The target is an SH3 domain-containing protein from Enterobacterales, and the sequence used may be just one domain of it. The site considered here combines helical turns, strands and loops, with both charged and nonpolar side chains.

Target: MRNIVLALTLSVSTAPFAATLQSGVYEELQLAVSPSGEVTGYYSETMGVGVTRNCAFALAGNVSQNGEAEISSWSSDVLPGHLSATADGVTLKIANGQSHDGCMNVMVPQINEGIALSKTQSTQWISLAEVVDDRVYLSSTPDASTRRKAWIVKDDVVGVLKTGQGWTQIQFISEAGKSTTGWVNSKSIKPLTPPAG

Starting nanobody: QVQLVESGGGLVQAGGSLRLSCAASGRTDGIKYMGWFRQAPGKEREFVAVVKWSDGSTDYAHSVKGRFTISRDNAKNTVYLQMNSLKPEDTAVYYCAVKLVYPGERSHYYWGQGTQVTVSS

Every structure was predicted, and every outcome was inferred from those models without measurement. Residues are numbered sequentially along each chain, not by an antibody scheme. Each variant was built on the reference, the best design so far, which was initially the starting nanobody.

The first variant combined D59L in CDR2 with K99N in CDR3. The starting nanobody had no reliable pose, so neither old residue had known partners. The variant was thought to be less able to bind. It too lacked a reliable pose, leaving the cost of removing these two charges unexplained.

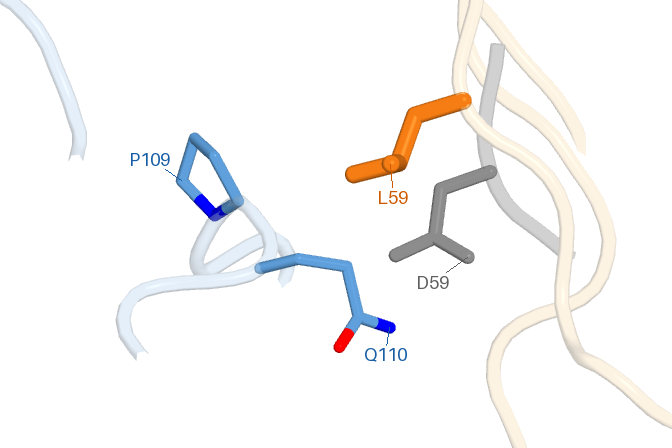
D59L near target Pro109 and Gln110, with the old side chain gray, the new one orange and target residues blue. In every panel, a dashed line is a polar contact in that particular model; the text goes by what most predictions agree on, which may be fewer bonds.

K52R in CDR2 came with V101T in CDR3, again at positions without established contacts. Predicted affinity stayed about level. Keeping one positive charge and making a small side chain polar left the placement uncertain, and the reference stood.

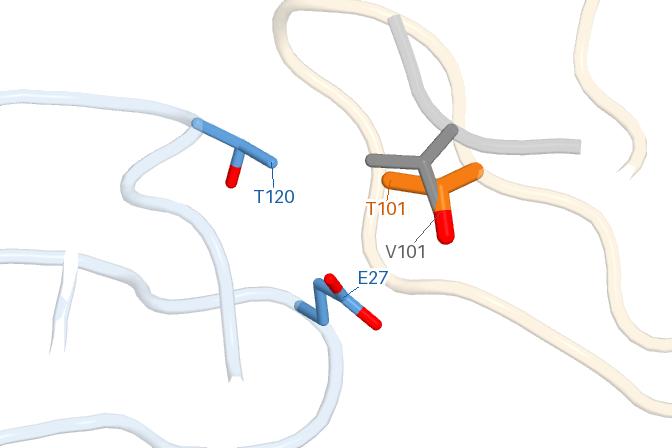
V101T beside target Glu27 and Thr120.

K32F in CDR1 and R106I in CDR3 replaced two basic residues, whose partners were unknown, with hydrophobic ones. With both installed, the nanobody was expected to be an inferior binder. No dependable pose emerged to show why.

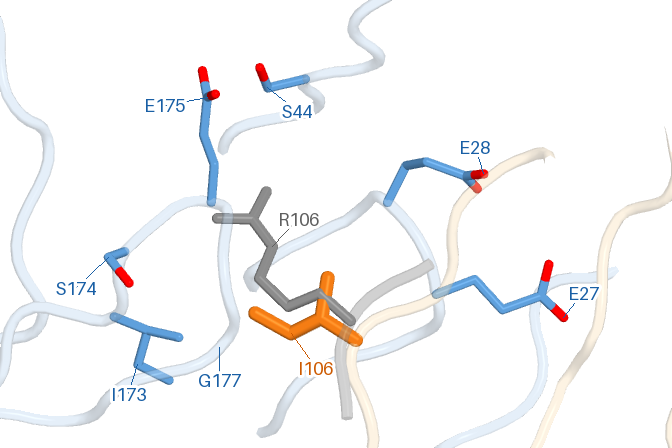
R106I with target Glu27, Glu28 and Glu175 among the surrounding residues.

G104P and H108A changed two CDR3 residues that also had no assignable contacts. Predicted binding improved, and the pair was carried forward. The nanobody now had a credible pose, in which Pro104 lay against target Gln121 and hydrogen-bonded to it through its own backbone, while Ala108 made no lasting contact. Proline may have stiffened the loop, but the two contributions could not be separated.

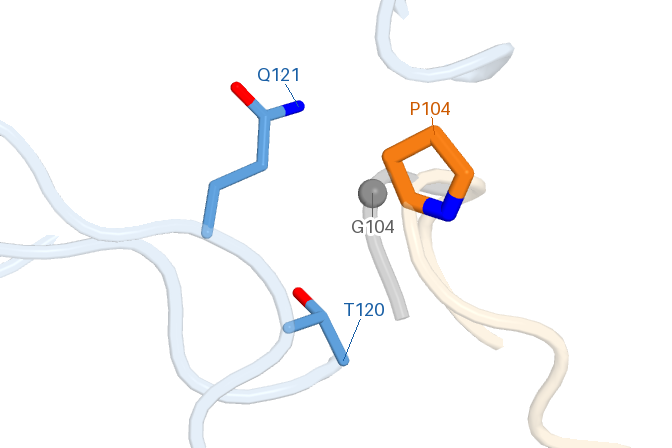
G104P beside target Thr120 and Gln121.

D59E was paired with E105G in CDR3. Asp59 had grazed target Pro109 and Gln110, and Glu105 had rested on target Ala176. In their presence, modelled binding appeared greatly diminished. The pose became unreliable, perhaps because glycine loosened the loop or because the longer acid at 59 fitted poorly.

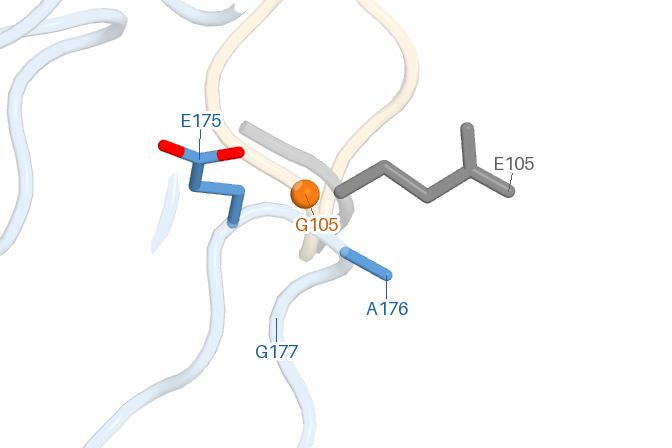
E105G near target Glu175, Ala176 and Gly177.

Y33F in CDR1 removed a hydroxyl from a residue that brushed target Gln110, while E105R reversed the charge next to target Ala176. This variant was thought to be far less able to bind, and it could not be placed with confidence. Both variants lacking Glu105 had fared badly, suggesting that it mattered, though neither isolated it.

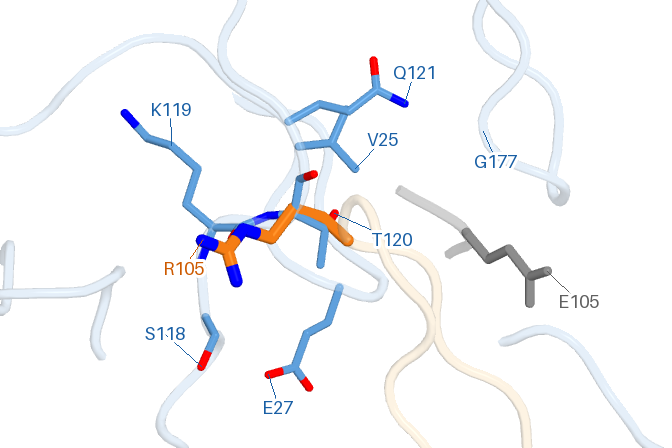
E105R laid onto the earlier design's pose, near target residues including Glu27, Lys119 and Thr120.

R106G alone removed a well-connected side chain. Arg106 had packed against target Val25, Gln30 and Glu175, with hydrogen bonds to Gln30 and the backbones of Glu28 and Glu175. The variant was predicted to lose affinity. No firm pose remained, so this reference probably relied on the arginine to hold CDR3.

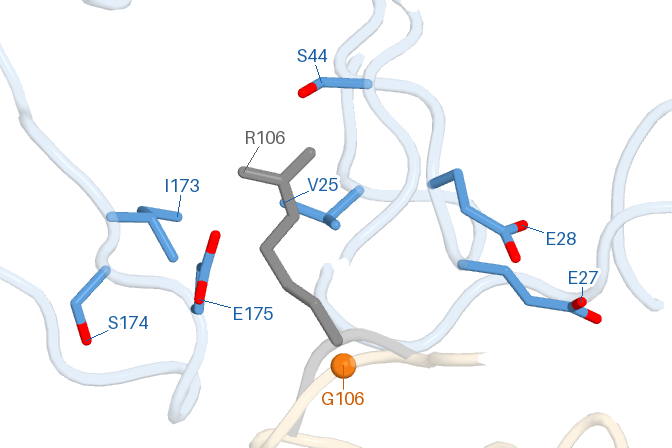
R106G laid onto the earlier design's pose, near target Val25, Glu28 and Glu175.

V101R put a long, basic side chain where valine had lain against target Glu27. With it installed, the nanobody was expected to be a far inferior binder. The pose was lost despite the apparent charge match, possibly because the space suited only a compact residue.

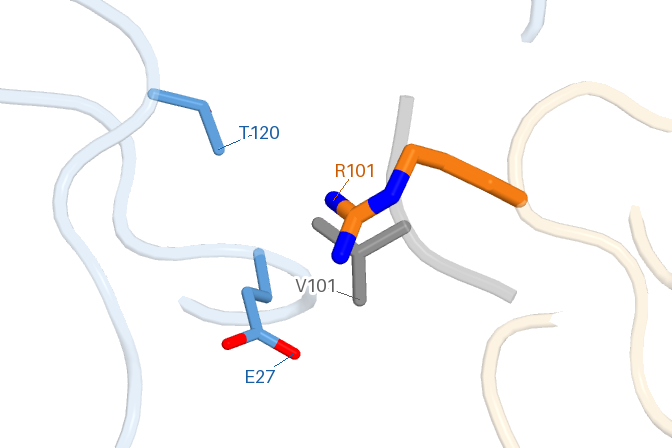
V101R beside target Glu27 and Thr120.

K52Y replaced a lysine that had no persistent target contact. Predicted binding improved, and this became the reference. Tyr52 only skimmed target Val108 and Gln110, but other contacts appeared: Tyr33 packed against target Val108, Asp59 hydrogen-bonded to target Gln110, and the backbone of framework Arg45 bonded to target Asn105. The uncharged ring probably helped this whole face settle.

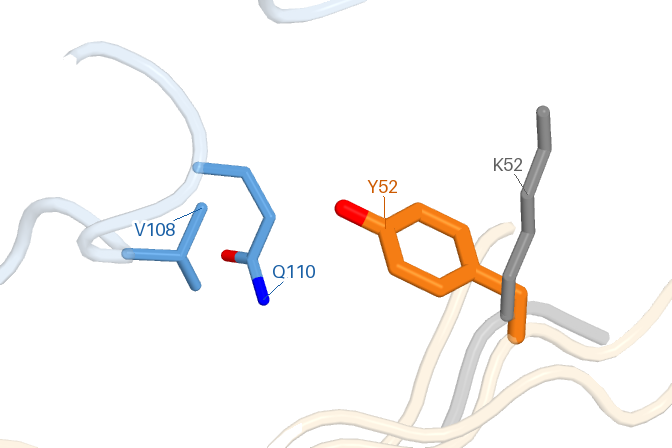
K52Y beside target Val108 and Gln110.

Y52L and D59G then replaced that lightly touching ring and the aspartate bonded to target Gln110. Modelled binding appeared essentially unaffected, and the reference was kept. Leu52 packed against Gln110, while Gly59 made only a faint contact. Lys32 gained a hydrogen bond to target Ser118, and framework Phe37 shifted from target Asn105 and Val106 to Met47. Gains and losses may have cancelled.

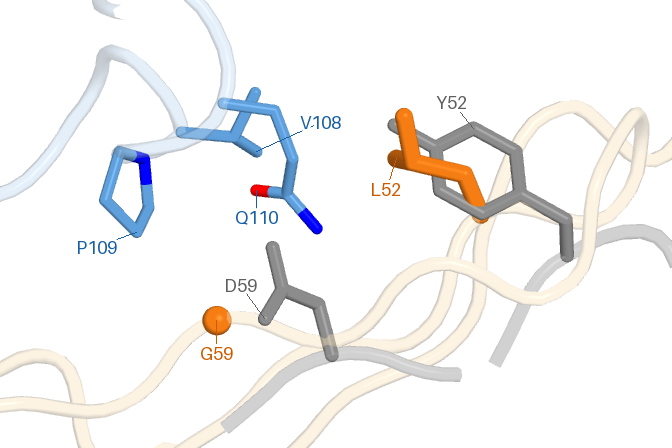
D59G and Y52L near target Val108, Pro109 and Gln110.

Y109T shortened a CDR3 residue that had touched target Glu28, Glu45 and Met47, hydrogen-bonding to Glu28 and, backbone to backbone, to Gly48. The variant was thought to be better able to bind and was adopted. Thr109 made just a hydrogen bond to target Glu45, but framework Arg45 added bonds to the backbone of target Asn105. Asp59 moved from target Gln110 to Pro109, and Lys99 lost a salt bridge to target Glu27. The smaller residue may have let the framework seat more closely.

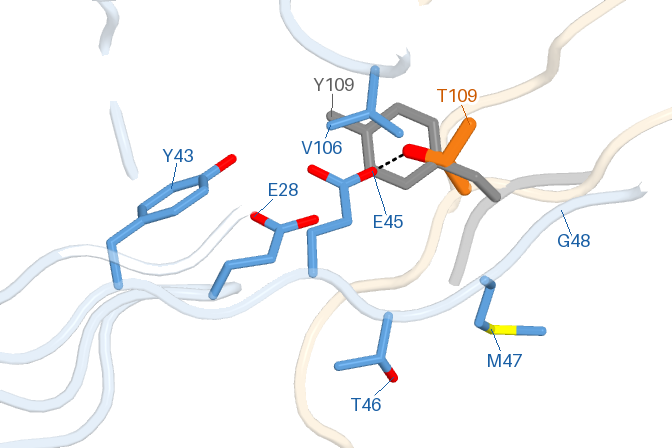
Y109T with target Glu28, Glu45 and Met47 among its neighbors.

Y52R was combined with P103S in CDR3. Tyr52 by now both packed against and hydrogen-bonded to target Gln110, and Pro103 rested on target Thr120. The variant was predicted to lose much affinity. Arg52 scarcely reached Gln110, and Ser103 bonded to the Thr120 backbone. Lys99 regained target Glu27, but Phe37 left target Met107 and Arg45 lost its bonds to the backbone of target Asn105. Either the charge at 52 or a looser CDR3 could have unseated the framework.

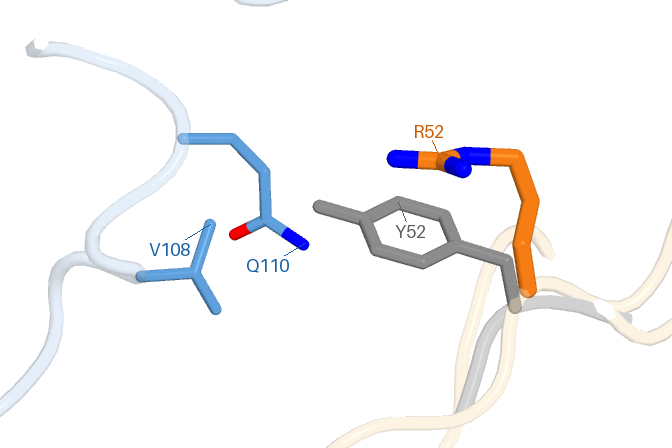
Y52R beside target Val108 and Gln110.

D59T came with a second try of R106G. Asp59 had lain against target Pro109, while Arg106 touched target Val25 and Glu175, sharing a backbone hydrogen bond with the latter. With both installed, the nanobody was expected to be a superior binder, and it became the reference. Thr59 hydrogen-bonded to target Gln110, which Tyr52 ceased to do. Gly106 barely met target Thr120, Pro103 left it, and Lys99 switched its salt bridge from target Glu45 to Glu27. Arg106 had already lost some contacts and may have become dispensable, or Thr59 may have outweighed its removal.

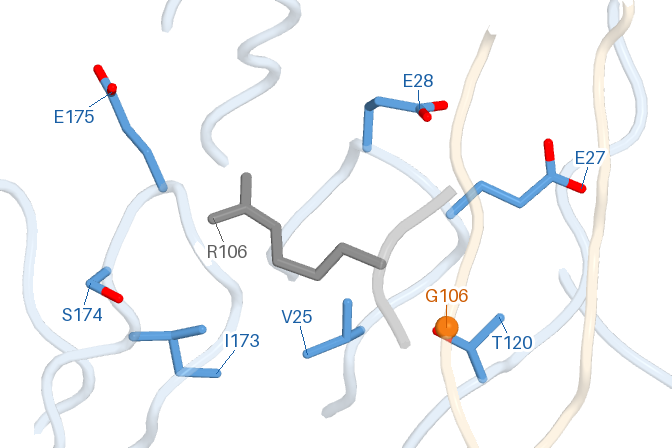
R106G with target Val25, Thr120 and Glu175 among the nearby residues.

K32F was next tried alone. Lys32 had packed against target Glu27, formed a salt bridge with it and hydrogen-bonded to the backbone of target Ala116. Predicted binding deteriorated sharply. No trustworthy pose survived, probably because phenylalanine could supply neither the charge nor the hydrogen bond.

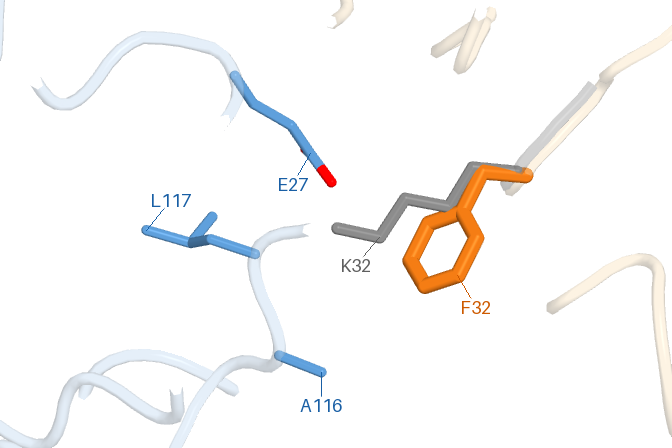
K32F laid onto the earlier design's pose, beside target Glu27, Ala116 and Leu117.

Y52T and G106H shrank the residue lying against target Gln110 and enlarged the one skirting target Thr120. In their presence, modelled binding appeared greatly diminished. Both new residues made only marginal contact with those partners. Thr59 now packed against Gln110, but framework Glu46 left target Met104. Lost bulk at 52 or a less adaptable loop at 106 could have been responsible.

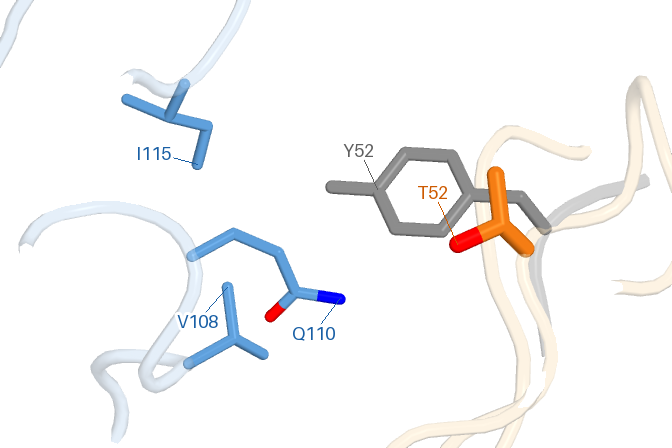
Y52T near target Val108, Gln110 and Ile115.

P104D replaced a proline that by now only grazed target Thr120. The variant was thought to be about as able to bind, and the reference was retained. Asp104 formed a backbone-to-backbone hydrogen bond with target Lys119, and framework Trp111 gained contact with target Gly48. Proline therefore seemed unnecessary in this setting.

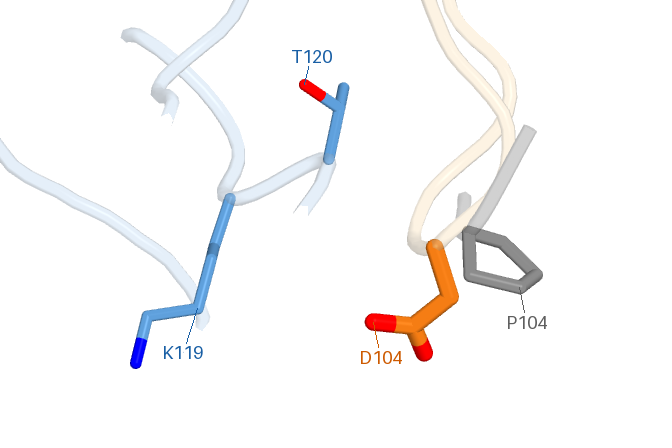
P104D beside target Lys119 and Thr120.

The best design carried K52Y, D59T, G104P, R106G, H108A and Y109T. It had a confident modelled interface and was predicted to bind far better than the start.

Final nanobody: QVQLVESGGGLVQAGGSLRLSCAASGRTDGIKYMGWFRQAPGKEREFVAVVYWSDGSTTYAHSVKGRFTISRDNAKNTVYLQMNSLKPEDTAVYYCAVKLVYPPEGSATYWGQGTQVTVSS

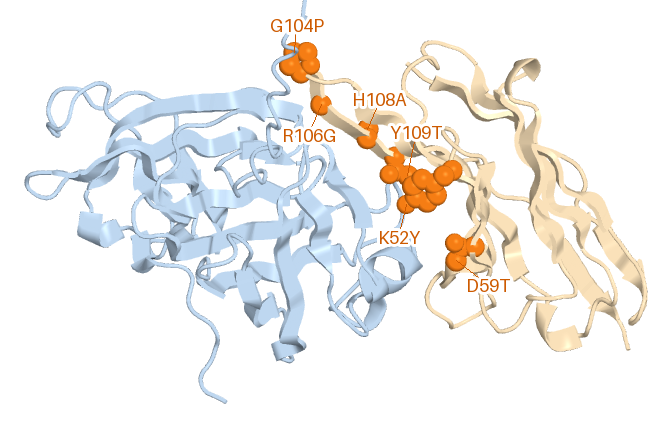
The final complex, with the target pale blue, the binder pale orange and side chains that differ from the start as orange spheres.

The predictions favored a binder that covered two patches. At the target's acidic patch, they favored positive Lys32 against Glu27, compact Val101 beside it, and small, polar Thr109 against Glu45. Binder Lys99 formed salt bridges with target Glu27 and Glu28, and Ser107 hydrogen-bonded to Glu28, though neither position was tested alone.

Along the target's stretch from Met104 to Gln110, binder aromatics Tyr33, Phe37, Phe47 and Trp111 covered the nonpolar residues. Binder Glu44 and Arg45 hydrogen-bonded to target Asn105, and Glu44 also paired with target Arg53. Near target Gln110, the models favored a sizeable uncharged residue at binder position 52, and the best design had a short hydrogen-bonding one at 59.

The predictions argued most clearly against phenylalanine at binder position 32 and arginine at 101. Paired edits also counselled caution about replacing Glu105 or Pro103, or putting arginine or threonine at 52. Position 104 accepted proline or aspartate, whereas glycine at 106 was favored only alongside Thr59 in a later design.